# Substitutions in a minibinder against an HPr family phosphocarrier protein

The target is an HPr family phosphocarrier protein from Bacillota.

Target sequence: MKQYKIMLPGVAEAKEFVAAATKCDFDIDVYYNRVTIDAKSILGVLSLDLTKALTVEFNGENVEFETYLLEKAPSRIHAA

Starting binder sequence: SQEKKDRLIQEMLRVIRKLDKSGNPKFIKIIDDIVDYAEKNGIIGLENREIIFERLYNSFKKIDIGPNQKDAEKFMRVYEAYMKEKAALENQ

Co-folded model of the target and the binder:
């Protein structure tokens, strides 16, 4: 069981995420606030609150997808 | 109750997931229209969910999607129950 925390700050990013998830051979869940959806469903992903961090969870291995998820990690708040 | 409303939301999402997996070409066209609307309007918060559900409901009322029509009809029934529950909570 692997978990990644990501931000998808717009519809374009959500579409990109769904496309990446669809290439994986295994099921991928996205959680936010007691709601679970299939990462391979664009309407499901868009129905979440994309202004917040999401949790991506799966059993499986795909180095390209996992590298992609690490790049989508929430930025830490940067004090100026 | 809020718990009943949340269960109805989850049920609608489960039906959407089933339709997604079907590969139904008419449903795919409905998805494309909704996604295009959301992208053009920059809608990404929880309000987007209400818009998605409403647009799906209206589309299914107008369009027979063929082999998966029973799932479209289930979505419509659950949406109607959801709207009734939502209205009841707003009157408190």

All structures and outcomes here are computed predictions, not laboratory measurements.

Trial 1. Changing Arg17 to Lys in the binder's first helix seems to leave predicted affinity intact. Lysine still lies against target Asp38 but loses the salt bridge to it, while binder Ile9 gains contact with target Val35. The retained positive charge may be enough beside this acidic residue. The starting design remains the incumbent, the best design so far and the basis for the next trial.

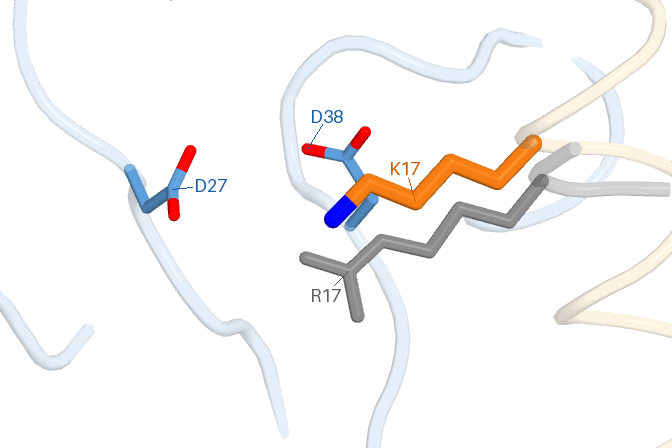
Arg17 to Lys beside target Asp27 and Asp38, with the old side chain in gray, the new one in orange and target residues in blue. Here and below, any dashes link polar atoms that lie close in one sampled model; the text follows the consensus of the predictions, so the two can differ.

Trial 2. With Arg49 to Phe in helix 3, the binder is predicted to be on par with the incumbent. Both side chains rest against target Ser47, and binder Asn48 now meets that serine too. The contact apparently does not need a positive charge. Arg49 stays.

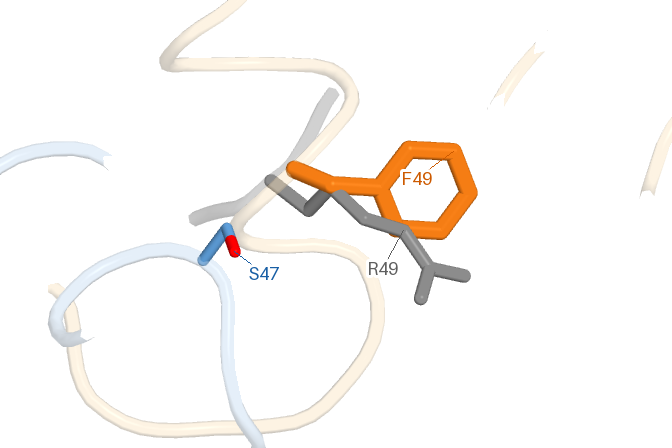
Arg49 to Phe, shown with target Ser47.

Trial 3. Carrying Ile31 to Ser in helix 2, the binder improves on the incumbent in predicted binding. Serine keeps the contact that isoleucine makes with target Leu43, and binder Gln10 gains a hydrogen bond to the backbone of target Thr36. A smaller side chain may let the binder settle better around the leucine, although the local contacts do not establish this. Ser31 is carried forward.

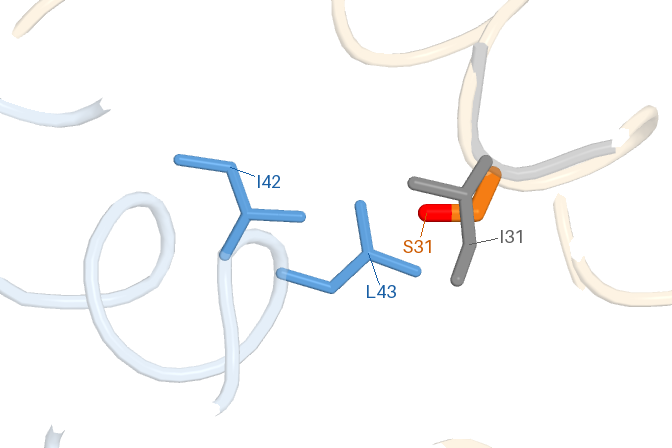
Ile31 to Ser, shown with target Ile42 and Leu43.

Trial 4. Changing Asp20 to Glu in helix 1 seems to enhance predicted affinity. Glutamate preserves the packing and hydrogen bond with target Ser41 and adds a hydrogen bond to the backbone of target Leu43. Binder Arg17 also comes against target Ser41. The charge is the same, so the benefit plausibly comes from the extra methylene, which puts the carboxylate within reach of the backbone amide. Glu20 joins the incumbent.

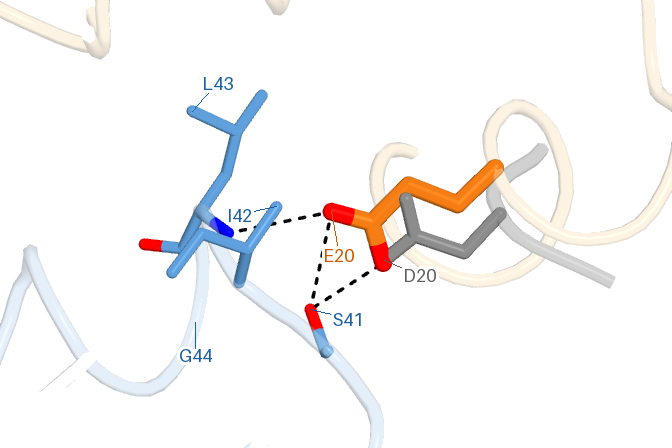
Asp20 to Glu, with target Ser41, Ile42, Leu43 and Gly44.

Trial 5. With Leu46 to Gly at the start of helix 3, the binder is expected to bind about as well as the incumbent. Packing against target Asp49 nearly disappears, and binder Val35 leaves target Ile42, while binder Ile9 picks up target Val35. A leucine lying against a charged residue may contribute little. The substitution is not kept.

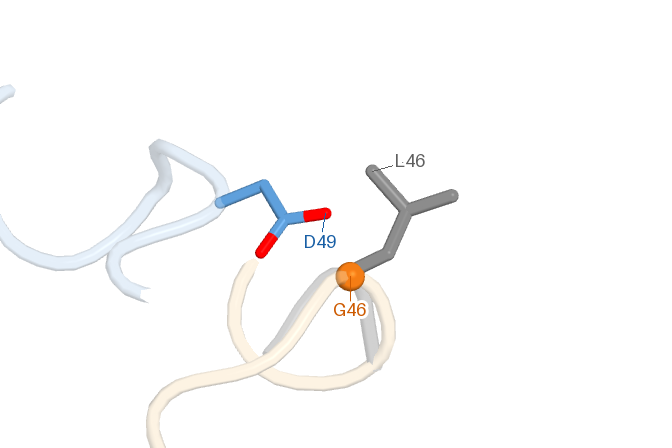
Binder Leu46 to Gly, shown with target Asp49.

Trial 6. Carrying Leu13 to Ala in helix 1 and Asn48 to Ala in helix 3, the binder is improved in modelled binding relative to the incumbent. Ala13 gives up most of the packing against target Ile37, and Ala48 cannot make the asparagine's hydrogen bond to the backbone of target Leu46. Binder Ile44 also loses its backbone hydrogen bond with target Leu50. In exchange, binder Glu3 forms a salt bridge with target Arg34, and binder Asp6 and Ile9 meet target Val35. Small, helix-favoring alanines may allow a better overall fit, but neither can be credited alone. Both are carried forward.

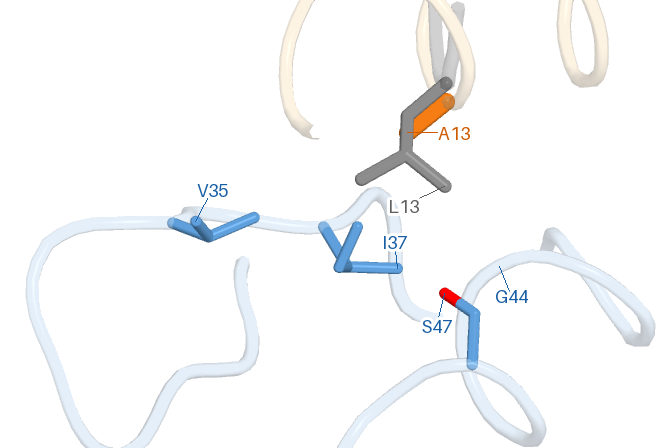
Leu13 to Ala, with target Val35, Ile37, Gly44 and Ser47.

Trial 7. Combining Ser31 to Asp in helix 2 with Ala48 to Gly in helix 3 seems to diminish predicted affinity greatly. Asp31 still touches target Leu43, but that leucine loses its backbone hydrogen bond with binder Glu20 and its packing with binder Ile52. Gly48 makes no lasting contact, and binder Val35 parts from target Leu46. A carboxylate beside a hydrophobic side chain could be costly, and glycine could loosen the helix; the trial does not separate these effects. The incumbent stands.

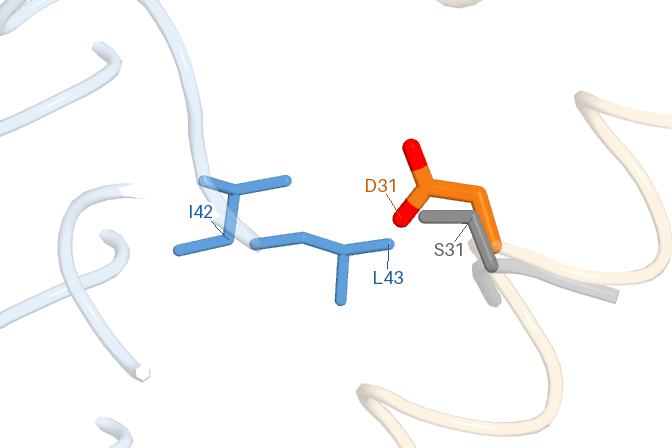
Ser31 to Asp, shown with target Ile42 and Leu43.

Trial 8. With Ile34 to Val in helix 2 and Arg49 to Pro in helix 3, predicted binding is looser than the incumbent's. Val34 still reaches target Leu43, now joined by binder Phe27. Pro49 stays against target Ser47 but lacks the hydrogen bond that Arg49 makes to its backbone in the incumbent, and binder Ile52 loses target Leu43 and Ser47. Proline may distort helix 3, though the shorter valine could share the cost. Neither is kept.

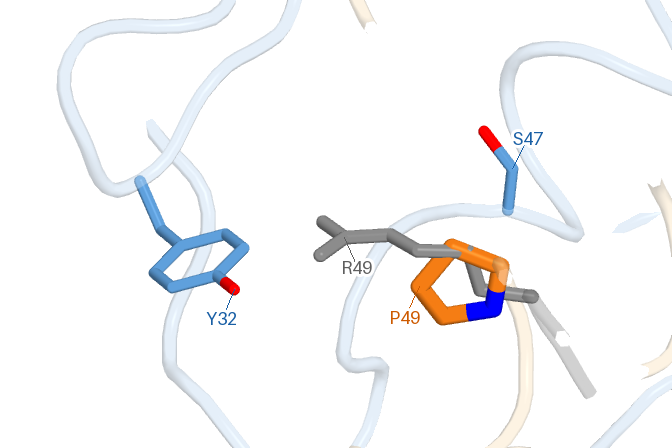
Arg49 to Pro, shown with target Tyr32 and Ser47.

Trial 9. Changing Ile44 to Val, in the loop between helices 2 and 3, seems to preserve computed affinity. Valine maintains the packing against target Gly10 and Leu50 but no longer reaches target Thr51. A slightly smaller branched hydrophobic residue appears sufficient here. The incumbent keeps Ile44.

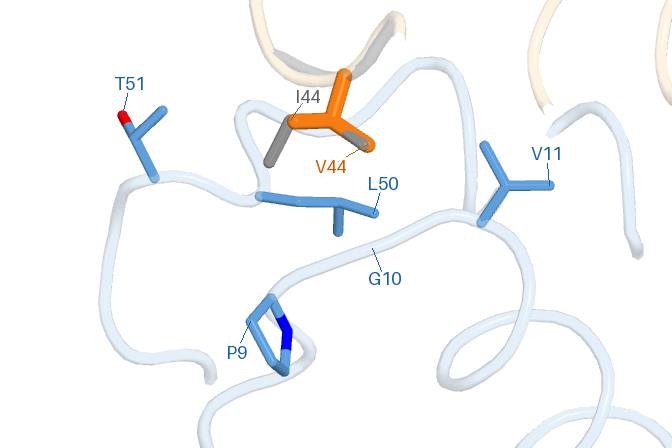
Ile44 to Val, with target Pro9, Gly10, Val11, Leu50 and Thr51.

Trial 10. With Ala38 to Leu in helix 2 and Ile43 to Met in the following loop, the binder is predicted to be about level with the incumbent. Whereas Ala38 only grazes target Val11, Leu38 packs against target Leu46. Met43, like the isoleucine, hardly engages target Val11, and binder Ile44 gains target Pro9. The added hydrophobic contact brings no evident benefit, and the pair is set aside.

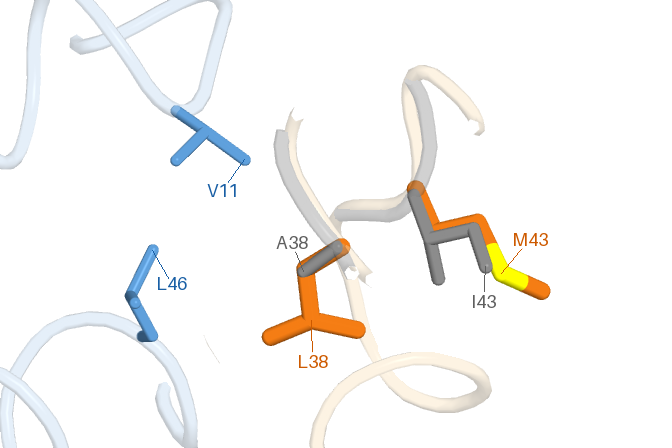
Ala38 to Leu and Ile43 to Met, with target Val11 and Leu46.

Trial 11. Carrying Ile52 to Val in helix 3, the binder is essentially unchanged in predicted binding. Isoleucine spans target Leu43, Leu46 and Ser47, while valine reaches only the first of these. This tolerance suggests that the lost Ile52 contacts do not by themselves explain trials 7 and 8. Ile52 stays.

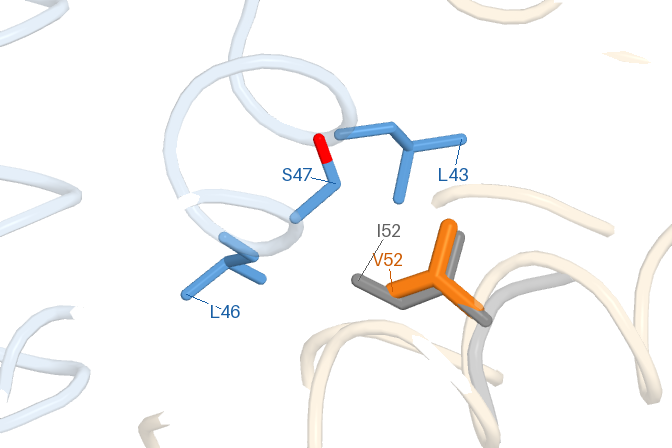
Ile52 to Val, with target Leu43, Leu46 and Ser47.

Trial 12. Changing Asp6 to Asn in helix 1 seems to leave modelled affinity intact. The similarly sized amide lies against target Val35 as the acid does. Binder Ile44 gains target Pro9, while the salt bridge between binder Glu3 and target Arg34 is lost, which suggests that this bridge is dispensable. Asp6 is retained.

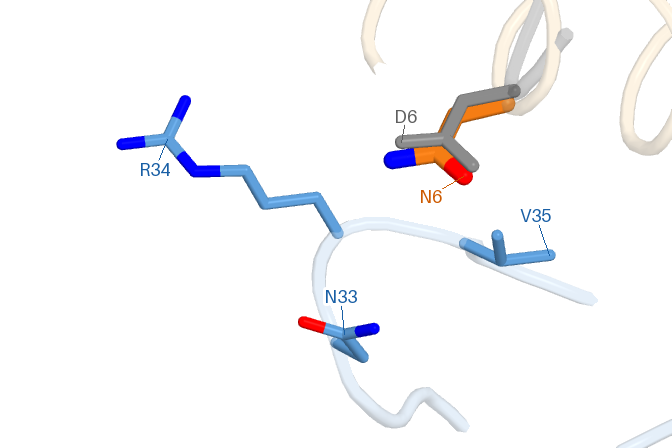
Asp6 to Asn, with target Asn33, Arg34 and Val35.

Trial 13. With Val35 to Thr in helix 2 and Arg49 to Gln in helix 3, expected binding is on par with the incumbent's. Threonine, close to valine in shape, keeps the contacts with target Lys15 and Leu46. Glutamine reproduces arginine's packing and hydrogen bond to the backbone at target Ser47. The preserved contacts probably account for the tie, and neither substitution is adopted.

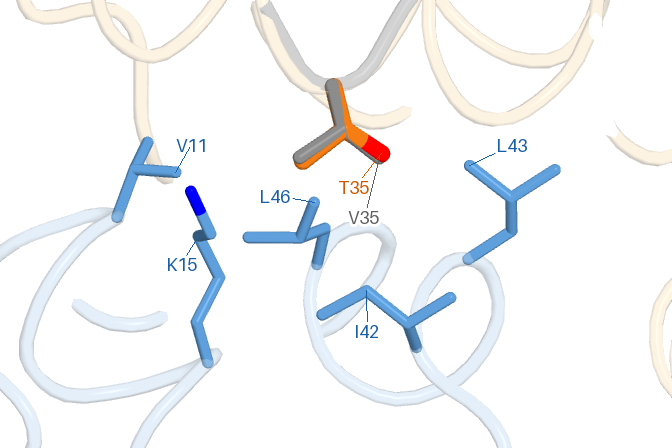
Val35 to Thr, with target Val11, Lys15, Ile42, Leu43 and Leu46.

Trial 14. Carrying Arg17 to Leu in helix 1 and Phe53 to Asn in helix 3, the binder is impaired in predicted binding relative to the incumbent. Leucine still touches target Asp38 and Ser41 but loses arginine's salt bridge to the former and its hydrogen bond to the backbone of target Lys40. Asn53 gives up the phenylalanine's contact with target Ser47. Binder Glu20 gains a hydrogen bond to the backbone of target Ile42, but binder Glu3 and Asp6 lose their partners and Arg49 its hydrogen bond. Either the lost charge or the lost aromatic packing could be responsible. The pair is dropped.

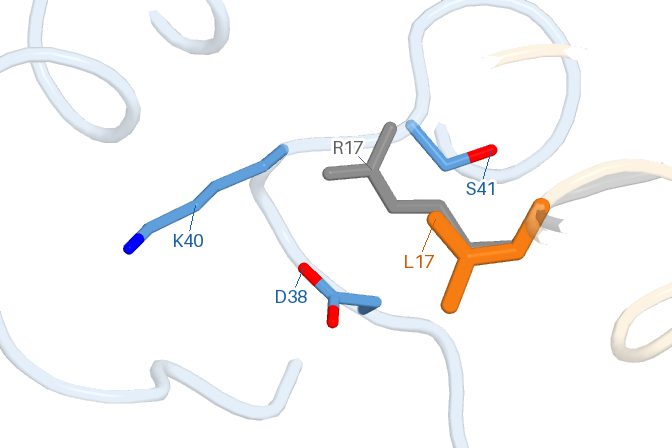
Arg17 to Leu, with target Asp38, Lys40 and Ser41.

Trial 15. Combining Arg17 to Gln in helix 1 with Arg49 to Thr in helix 3 seems to diminish computed affinity sharply. Gln17 replaces the salt bridge to target Asp38 with a hydrogen bond and no longer reaches target Lys40 or Ser41. Binder Glu3 also loses target Arg34. Because Thr49 preserves the contacts with target Ser47, position 17 is the likelier cause, though it is not isolated. A preference for positive charge there would also fit trials 1 and 14. Both arginines stay.

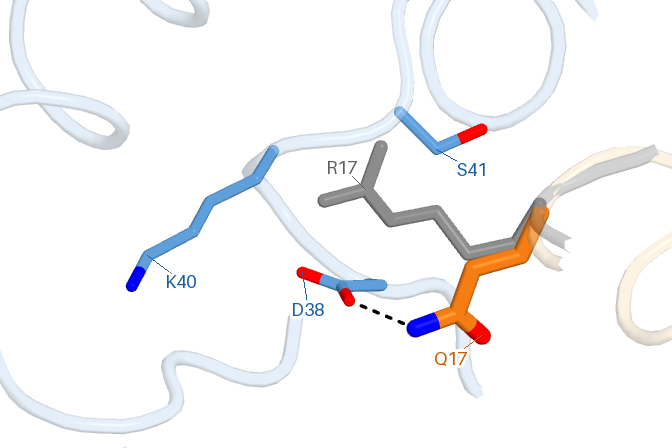
Arg17 to Gln, with target Asp38, Lys40 and Ser41.

Trial 16. With Leu46 to Gly and Ala48 to Asn, both in helix 3, the binder is predicted to bind more loosely than the incumbent. Gly46 trades packing against target Asp49 for a hydrogen bond from its own backbone, and Asn48 finds no stable partner. Binder Arg49 gains a hydrogen bond to target Tyr32, but binder Ile52 loses target Ser47 and binder Glu3 loses target Arg34. Gly46 alone is neutral on the earlier incumbent of trial 5, which points to Asn48 or the combination, perhaps because both new residues favor helices less. Neither is kept.

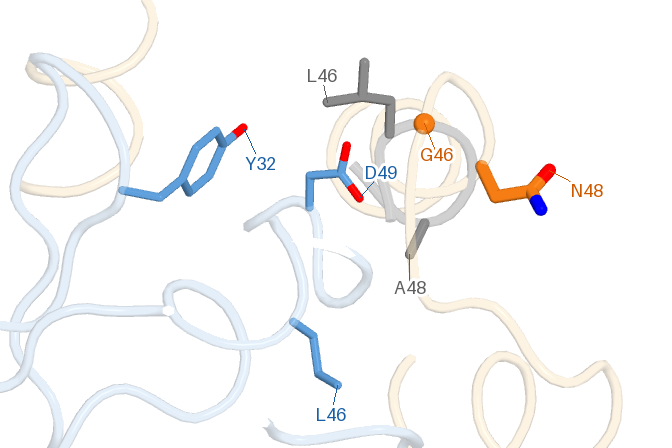
Binder Leu46 to Gly and Ala48 to Asn, with target Tyr32, Leu46 and Asp49.

Trial 17. Carrying Glu20 to Ile in helix 1 and Ile43 to Leu in the loop, the binder is severely impaired in modelled binding. Ile20 touches target Ser41, but its side chain cannot hydrogen-bond to that serine or to the backbone of target Leu43. Binder Arg17 loses its hydrogen bond to target Lys40, and binder Ile52 leaves target Ser47. Binder position 43 remains at the fringe of target Val11, so removal of the carboxylate is the more plausible cause. The incumbent is unchanged.

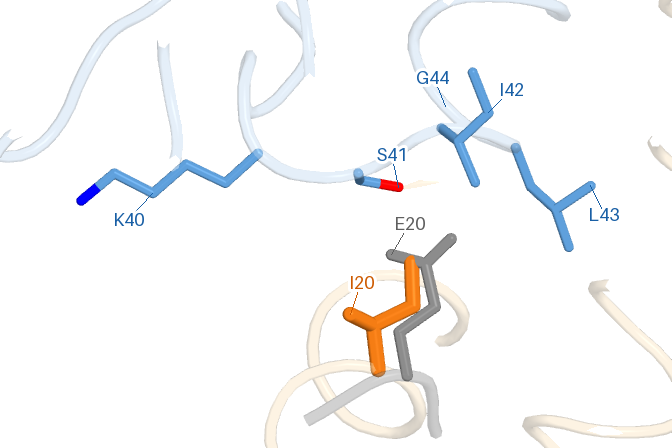
Glu20 to Ile, with target Lys40 through Gly44.

Trial 18. Changing Gln10 to Tyr in helix 1 seems to leave predicted affinity about the same. The hydrogen bond to the backbone of target Thr36 gives way to glancing contact with target Val35 and Thr36, and binder Glu3 loses its salt bridge. These polar contacts appear to contribute little. Gln10 stays.

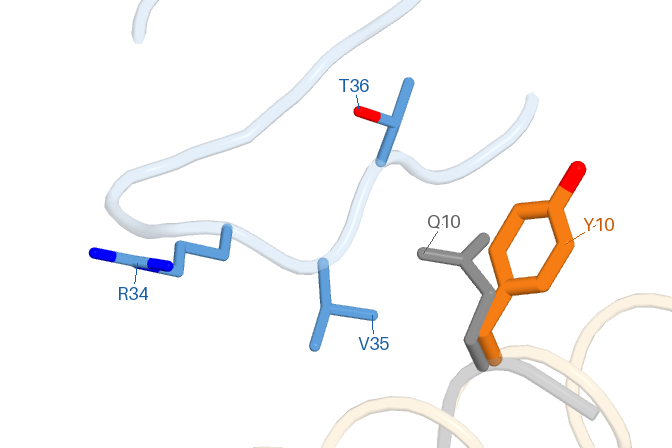
Gln10 to Tyr, with target Arg34, Val35 and Thr36.

Trial 19. With Glu39 to Asp in helix 2 and Gly45 to Leu in the loop, predicted binding is far looser than the incumbent's. Asp39 preserves the packing against target Val11 and the salt bridge with target Lys15. Gly45 lightly skims target Leu46 and Leu48 through Thr51, whereas Leu45 settles against target Leu50. Binder Ile44 loses target Leu50 and Thr51, and binder Glu3 loses its salt bridge. The added bulk probably displaces a closely fitting loop, although a cost from Asp39 is not excluded. Neither substitution is adopted.

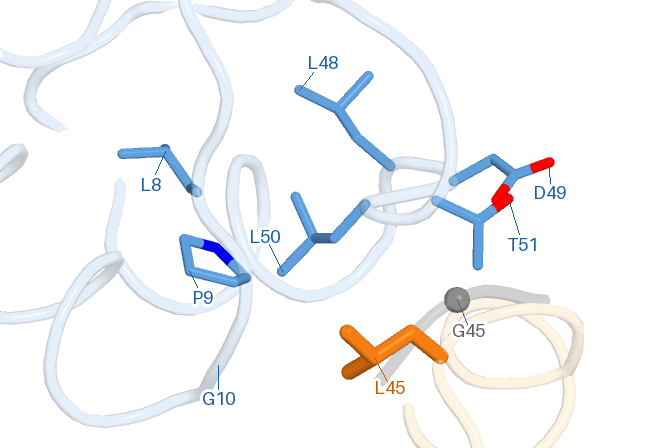
Gly45 to Leu, with target Leu8 through Gly10 and Leu48 through Thr51.

The best design overall is the incumbent from trial 6, which carries Leu13 to Ala, Asp20 to Glu, Ile31 to Ser and Asn48 to Ala. Its predicted binding is far better than that of the starting design, and its interface is modelled with confidence.

Final binder sequence: SQEKKDRLIQEMARVIRKLEKSGNPKFIKISDDIVDYAEKNGIIGLEAREIIFERLYNSFKKIDIGPNQKDAEKFMRVYEAYMKEKAALENQ

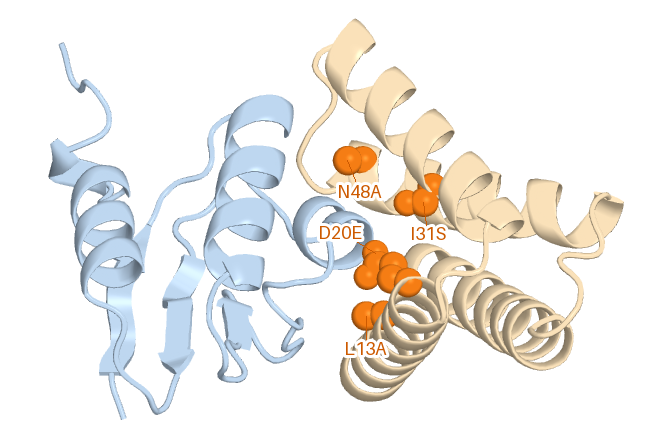
The final complex, with the target in pale blue, the binder in pale orange and the side chains that differ from the start as orange spheres.

Against this target, the predictions favor a binder that presents charged side chains from helix 1 to the stretch from target Asp38 to Leu43. Binder position 17 suits arginine or lysine beside target Asp38. Position 20 does best with glutamate, which is long enough to hydrogen-bond to both target Ser41 and the backbone of target Leu43.

The side chain of target Leu43 is surrounded by hydrophobic binder residues Ile16, Ile34, Ile52 and Leu56, with a small, uncharged serine preferred at position 31. Binder Val35 and Glu39 meet target Lys15, binder Arg49 and Phe53 cover target Ser47, and the loop fits against target Gly10 and Leu50 with isoleucine or valine at 44 followed by glycine. Alanines at binder positions 13 and 48 are favored as a pair, while positions 6, 10 and 49 accept some variation.

The predictions argue against an uncharged residue at binder position 17, a hydrophobic one at 20, an acid at 31, bulk at 45, and helix-weakening residues at 48 or 49. Each of these cautions is inferred from paired substitutions and is less certain than the preferences for Glu20 and Ser31, which are tested alone.